Edits to a minibinder against replication factor A protein 3

The target was replication factor A protein 3 from Agaricomycetes, possibly a single domain of it.

Target sequence: MADHVTPRVNFAQHSKFVGRTVRVAGKVKKTNHDQTLVLECSDGGEILAKMSMEHQVDTAFVELIGQVLEPGVLKVRAVISLSDDMDTKILNYVAELWHDPKYESMF

Starting binder sequence: MSDEELKEKLKLLLEFHLNLYKLVKKFGVDEKLFFSKISFNKKYAKIVIEEVKKNPKIYEEVKKEIEADPKDVDKVYNLILEIVQ

Here is the predicted structure of the unmutated complex.
Amino acid sequence: MADHVTPRVNFAQHSKFVGRTVRVAGKVKKTNHDQTLVLECSDGGEILAKMSMEHQVDTAFVELIGQVLEPGVLKVRAVISLSDDMDTKILNYVAELWHDPKYESMF
Amino acid sequence: MSDEELKEKLKLLLEFHLNLYKLVKKFGVDEKLFFSKISFNKKYAKIVIEEVKKNPKIYEEVKKEIEADPKDVDKVYNLILEIVQ
């Protein structure tokens, strides 16, 4: 069992993972001066990401790795730069495919 | 790992990435970057690829079972090989 594989989620899926570490890909909508970031997930929902000073956001589209503290709130552990232009349909398909029972043994 | 188990794992790996490959082609996203950063469980893939290299007939058998253009299957397989080495 690949228990260390962190699940990829979209907004609709993330609330089932409160207390767990997930990967959430999306578009950076806003960065706040209080070290929080608003991420638009691949399915349109918005998550407030609690960042730290060491985290850098270099591209418009990122994948955040972090713990779901409560619905809509993520404590970020890592930021992965993706690109400045990406199709959200592809990002959302990855999240949906990740949780398709057909592929469960891969994760 | 039995040959049957290996075929099943390889088939899942290829079908998962073939589904994504269709979208990657349509939208012109960099295939290697996308597979390496977003869609890819490298640990699972590396284990499967290492076993398949020991018995290359497995790939040919699985390729026949996959409902996709063999050229696309080859492209996806080679992309996975490049990423896990």

All structures and changes in binding described here were predicted, not measured.

The first variant changed binder tyrosine 44 to lysine, in the second helix. Tyr44 had no assignable contacts, because the starting design could not be placed reliably on the target. The variant ranked worse and was dropped. Its placement was also uncertain, leaving no structural explanation.

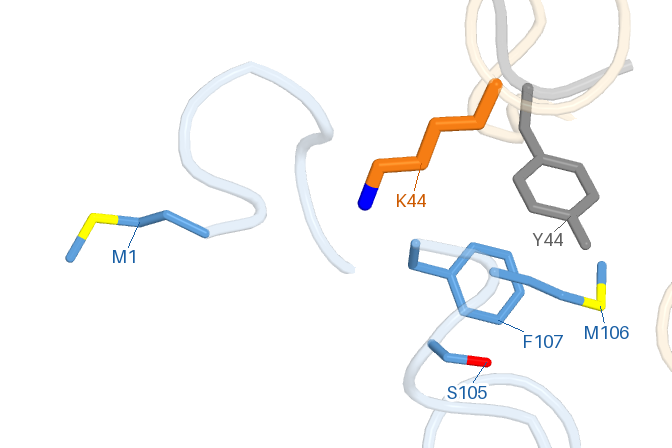
Tyrosine 44 to lysine near target Ser105, Met106 and Phe107, with the old side chain gray, the new one orange and target residues blue. Throughout, dashed lines are the polar contacts of just the one model drawn; the text counts only contacts that most of the models share.

Binder serine 39 to aspartate altered a loop residue whose contacts were likewise unknown. This variant came out ahead in the prediction and became the working design. Asp39 lay against target Thr6 and hydrogen-bonded to it, including to its backbone, which may have helped anchor the loop.

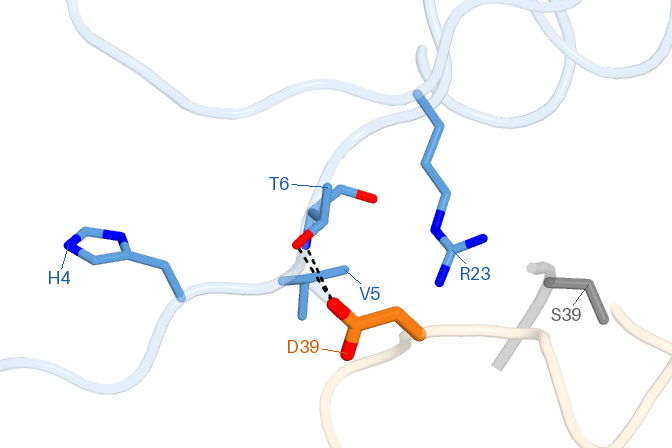
Serine 39 to aspartate near target Thr6 and Arg23, with the old binder overlaid on the new pose.

Binder leucine 12 to isoleucine was combined with tyrosine 44 to valine. Leu12, in the first helix, had rested on target Lys102, Tyr103 and Met106, and Tyr44 on Met106. Predicted binding was weaker, and the pair was discarded. No reliable pose remained. Both replacements branch close to the backbone and suit helices less well, but their effects could not be separated.

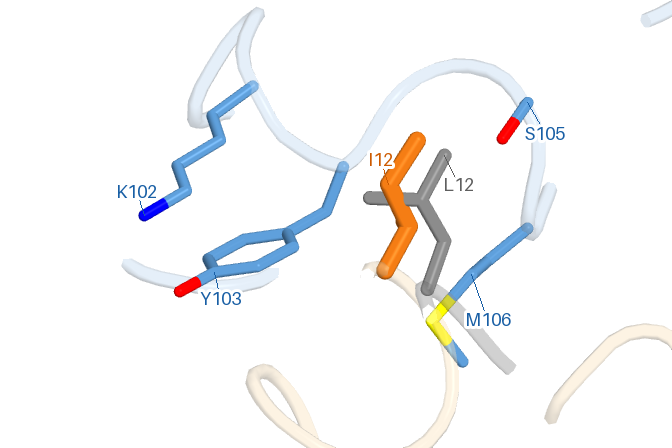
Leucine 12 to isoleucine near target Lys102, Tyr103 and Met106.

Binder tyrosine 44 to lysine was then tried in the working design, where the ring touched target Met106. The edit was expected to hurt and was not kept. The binder lost its defined placement, possibly because a flexible, charged side chain covered the methionine poorly.

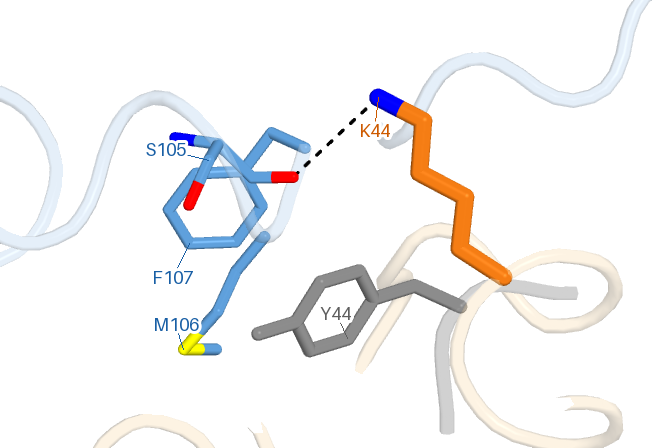
Tyrosine 44 to lysine beside target Ser105, Met106 and Phe107.

Binder asparagine 41 to proline replaced a loop residue that only grazed target Val5, Met106 and Phe107. The variant ranked far better and became the working design. Pro41 settled against Met106 and Phe107, probably supplying a nonpolar surface while stiffening the loop. The binder's Leu33 backbone and Ser36 gained hydrogen bonds to target Arg8 and Arg23, respectively, and its Phe34 reached target Val94, although some other contacts were lost.

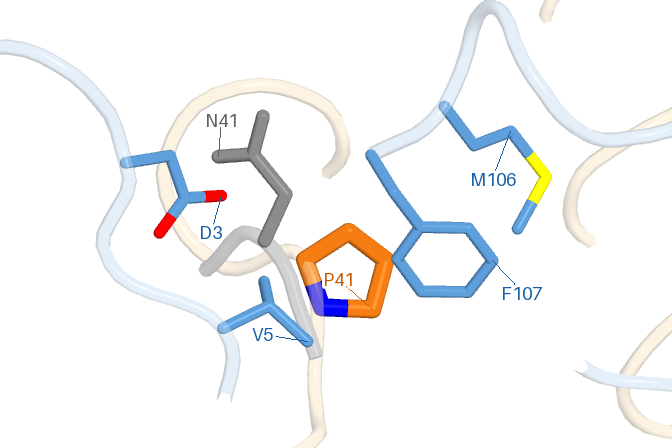
Asparagine 41 to proline near target Val5, Met106 and Phe107.

Binder lysine 43 to valine came with tyrosine 44 to proline. Lys43 had touched target Asp3 and bonded to it through the backbone, while Tyr44 lay on target Ser105 and Met106. The pair fell far behind in the prediction and was dropped. The binder shifted, with Val43 merely brushing target His4 and Pro44 brushing Met106. Either edit could have unsettled the second helix.

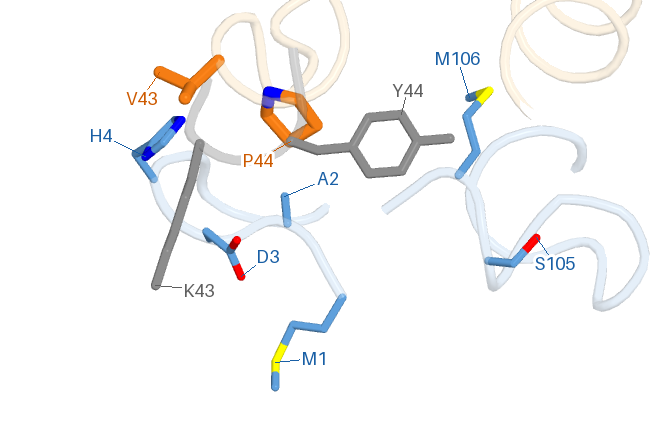
Lysine 43 to valine and tyrosine 44 to proline near target Asp3, His4, Ser105 and Met106.

Binder leucine 13 to isoleucine reshaped a first-helix side chain that leaned on target Met106. Predicted binding was much weaker, so leucine stayed. Ile13 hardly reached Met106, and the binder's loop lost contacts with target Arg8, Arg23 and Val94. The two residues are isomers, so shape probably mattered as well as hydrophobicity.

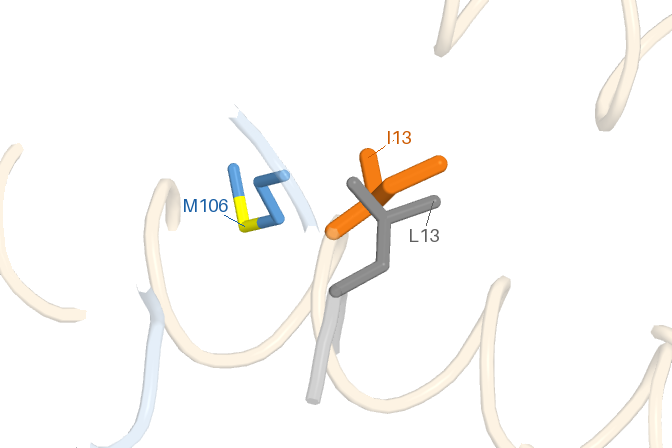
Leucine 13 to isoleucine beside target Met106.

Binder leucine 12 to methionine changed the residue lying across target Lys102, Tyr103 and Met106. It ranked worse and was set aside. Met12 kept Tyr103 and Met106 but lost Lys102, as did the salt bridge from binder Glu15. Leucine may have held this edge of the interface more firmly than the flexible methionine.

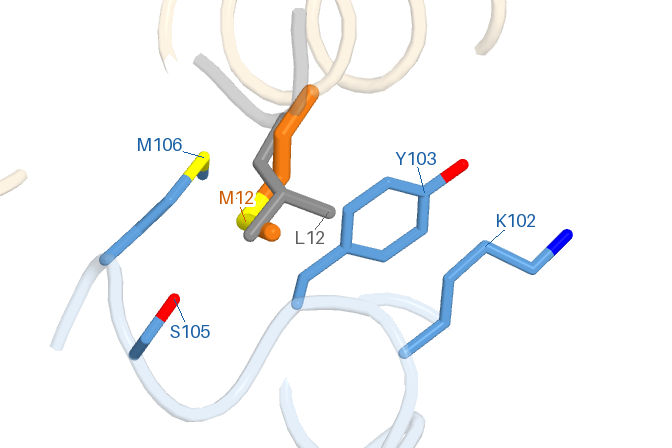
Leucine 12 to methionine near target Lys102, Tyr103 and Met106.

Binder leucine 13 to proline returned to the contact with target Met106. This edit was expected to hurt greatly and was discarded. The complex had no dependable arrangement, plausibly because proline both removed leucine's reach and interrupted the helix's backbone hydrogen bonds.

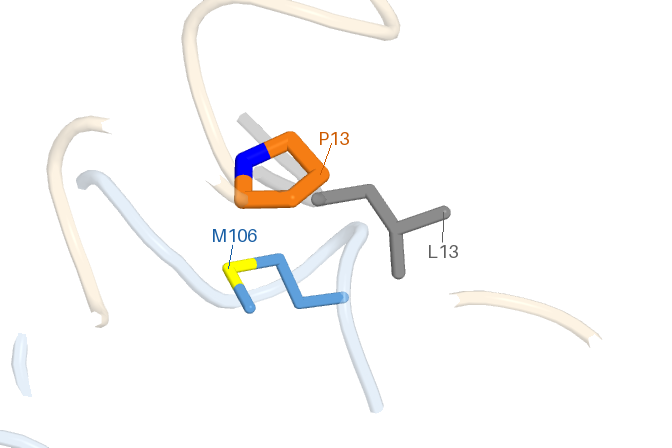
Leucine 13 to proline beside target Met106.

Binder histidine 17 to proline affected a first-helix residue only marginally in contact with target Met106. The variant came out behind in the prediction and was dropped. Pro17 made no lasting target contact, and binder Ile38 lost its backbone bond to target Thr6. Helix distortion seemed a likelier cause than loss of the histidine's light touch.

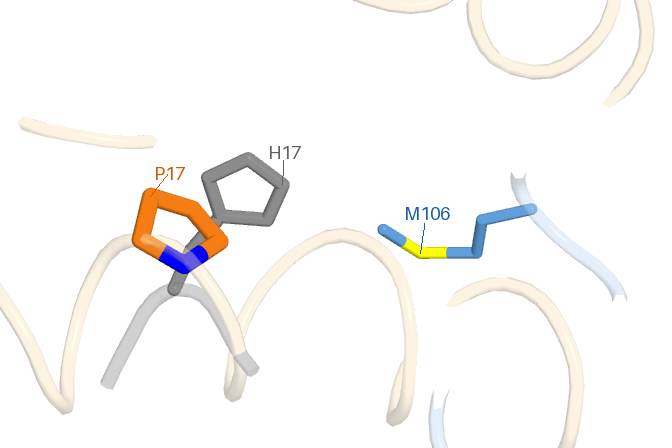
Histidine 17 to proline near target Met106.

Binder leucine 20 to histidine replaced a first-helix side chain nestled against target Val94, Leu97 and Trp98. Predicted binding weakened, and leucine was retained. The pose moved, and His20 kept Leu97 and Trp98, even hydrogen-bonding to the latter, but left Val94. A polar ring probably suited this hydrophobic patch less well.

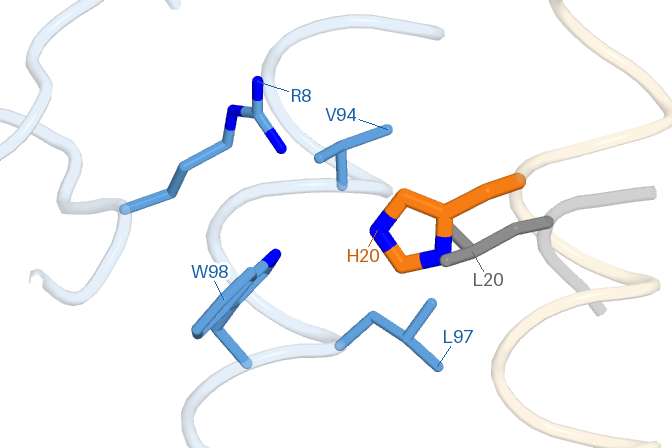
Leucine 20 to histidine near target Val94, Leu97 and Trp98.

Binder serine 36 to glutamate altered a loop residue hydrogen-bonded to target Arg23. The variant ranked far worse and was not kept. Despite its complementary charge, Glu36 found no stable target partner, and the loop's backbone bonds to target Thr6 and Arg8 disappeared. The loop's shape may have depended on a small residue here.

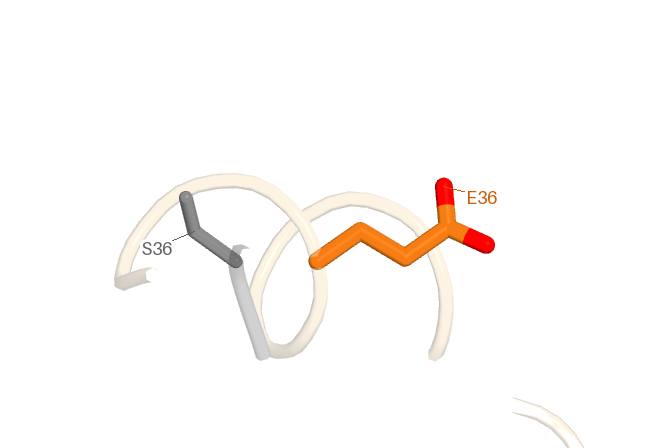
Serine 36 to glutamate, with the old binder overlaid on the new pose and no target residue close enough to draw.

Binder phenylalanine 16 to isoleucine changed a first-helix ring that touched target Leu97, Trp98, Tyr103, Met106 and Phe107. The prediction put it behind the working design, which stayed unchanged. The binder moved, and Ile16 no longer reached Trp98 or Phe107, suggesting that it was too small for this partly aromatic site.

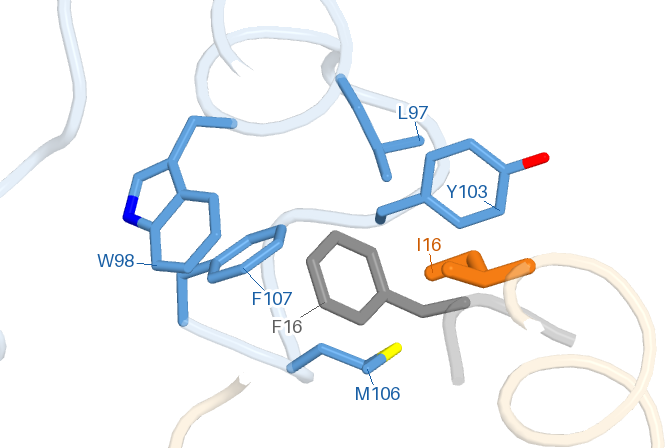
Phenylalanine 16 to isoleucine among target Leu97, Trp98, Tyr103, Met106 and Phe107.

Binder phenylalanine 27 to isoleucine was paired with isoleucine 38 to aspartate. Phe27, in the first helix, had touched target Ile90. Ile38, in the loop, had lain against target Arg23 and Ile65, its backbone bonded to that of target Thr6. Predicted binding was much stronger, and both edits entered the working design. Ile27 touched Ile90 and also target Met86, while binder Leu23 and Lys26 closed onto Ile90. Asp38 kept the backbone bond and took over a salt bridge to Arg23 from binder Asp39. Closer helix packing and the repositioned charge pair could each have contributed, since neither edit was tested alone.

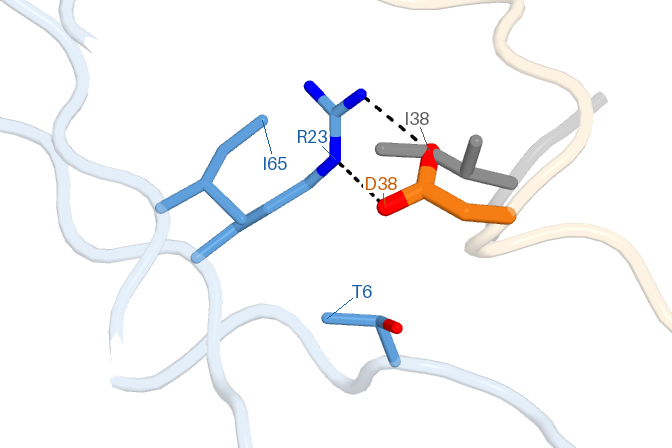
Isoleucine 38 to aspartate near target Thr6, Arg23 and Ile65.

Binder phenylalanine 16 to proline removed the ring from its site among target Leu97, Trp98, Tyr103, Met106 and Phe107. The variant ranked far worse and was discarded. It could not be placed reliably, probably because proline both vacated the site and disturbed the helix.

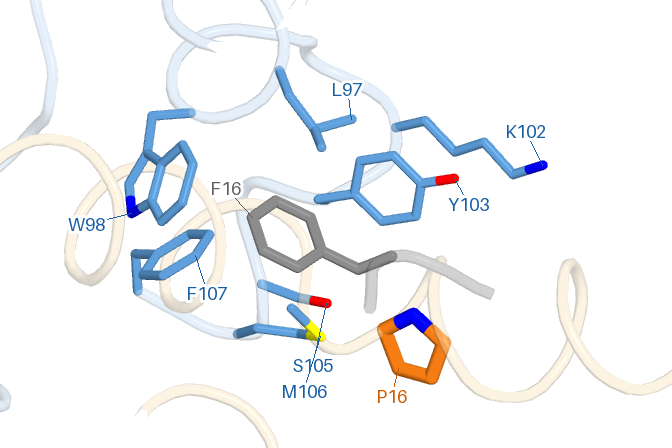
Phenylalanine 16 to proline near target Leu97, Trp98, Tyr103, Met106 and Phe107, with the variant overlaid on the earlier pose.

Binder phenylalanine 34 to tyrosine accompanied proline 41 to serine, both in the loop. Phe34 had contacted target Arg8, Leu82, Leu91 and Val94, and Pro41 target Met106 and Phe107. Together the edits were expected to hurt, and neither was kept. Tyr34 gained a backbone hydrogen bond to Arg8 but lost both leucines, while Ser41 only skimmed the target. Added polarity at either nonpolar site could have been responsible.

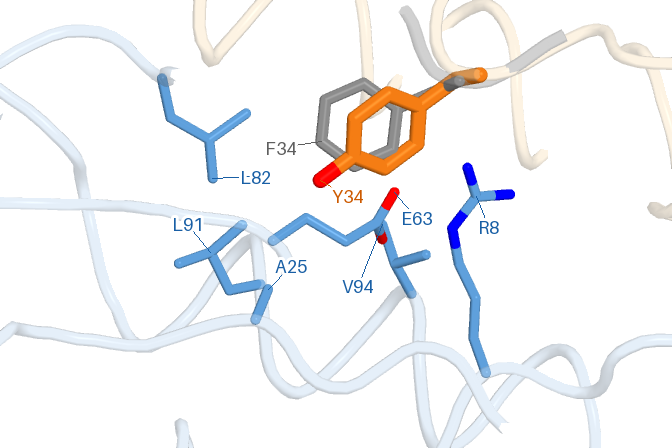
Phenylalanine 34 to tyrosine near target Arg8, Leu82, Leu91 and Val94.

Binder asparagine 19 to glutamate was combined with tyrosine 44 to proline. Asn19, in the first helix, had touched target Leu97 and hydrogen-bonded to target Tyr103, while Tyr44 rested on target Ser105 and Met106. The pair came out far behind in the prediction and was dropped. Glu19 kept only Leu97, Pro44 scarcely met Met106, and the backbones of binder Lys42 and Lys43 lost their bonds to target Asp3. Proline may have disturbed the second helix, although the lost Tyr103 bond could also have mattered.

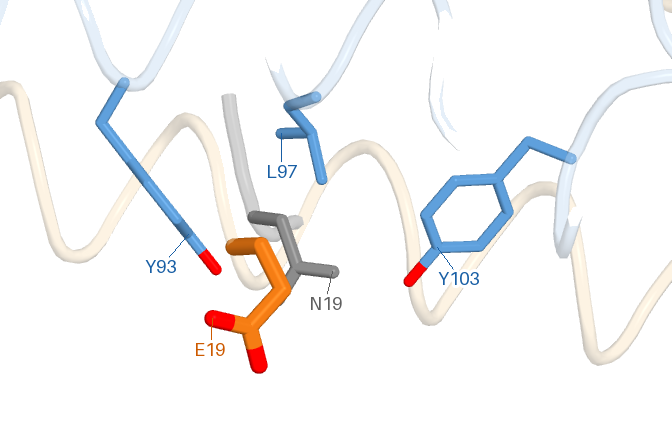
Asparagine 19 to glutamate near target Tyr93, Leu97 and Tyr103.

The best design carried serine 39 to aspartate, asparagine 41 to proline, phenylalanine 27 to isoleucine and isoleucine 38 to aspartate. It ranked far better than the start and had a confidently predicted interface.

Final binder sequence: MSDEELKEKLKLLLEFHLNLYKLVKKIGVDEKLFFSKDDFPKKYAKIVIEEVKKNPKIYEEVKKEIEADPKDVDKVYNLILEIVQ

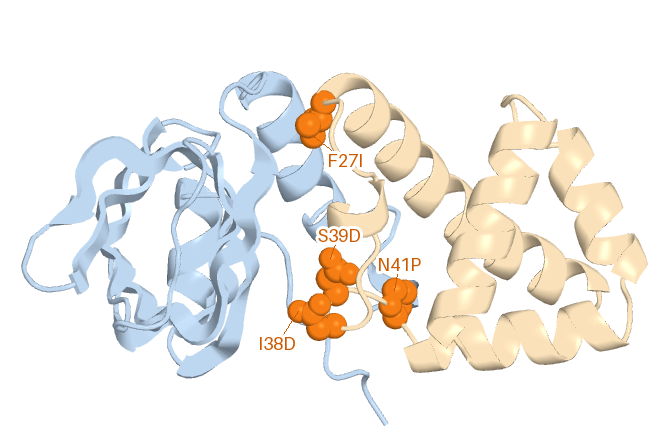
The final complex, with the target pale blue, the binder pale orange and side chains that differ from the start as orange spheres.

Overall, the predictions favored a binder that covered the target's hydrophobic surface from Met86 to Phe107 with well-fitting nonpolar side chains. On the binder, this meant leucines at 12 and 13 against target Met106, a large aromatic ring at 16, leucine at 20 against target Val94, Leu97 and Trp98, and Leu23 and Ile27 against target Ile90. Binder Phe34, Pro41 and Tyr44 extended this cover, while Glu15 and Asn19 made polar contacts with target Lys102 and Tyr103.

In the binder's loop, the predictions favored a small Ser36 and an acidic Asp38 facing target Arg23, with Asp39 ending up paired with target Arg8. Backbone hydrogen bonds to target Asp3, Thr6 and Arg8 completed the interface. The predictions disfavored proline in the binder's helices, glutamate at 36, smaller or more polar residues at the hydrophobic contacts, and even conservative replacements of Leu12 and Leu13.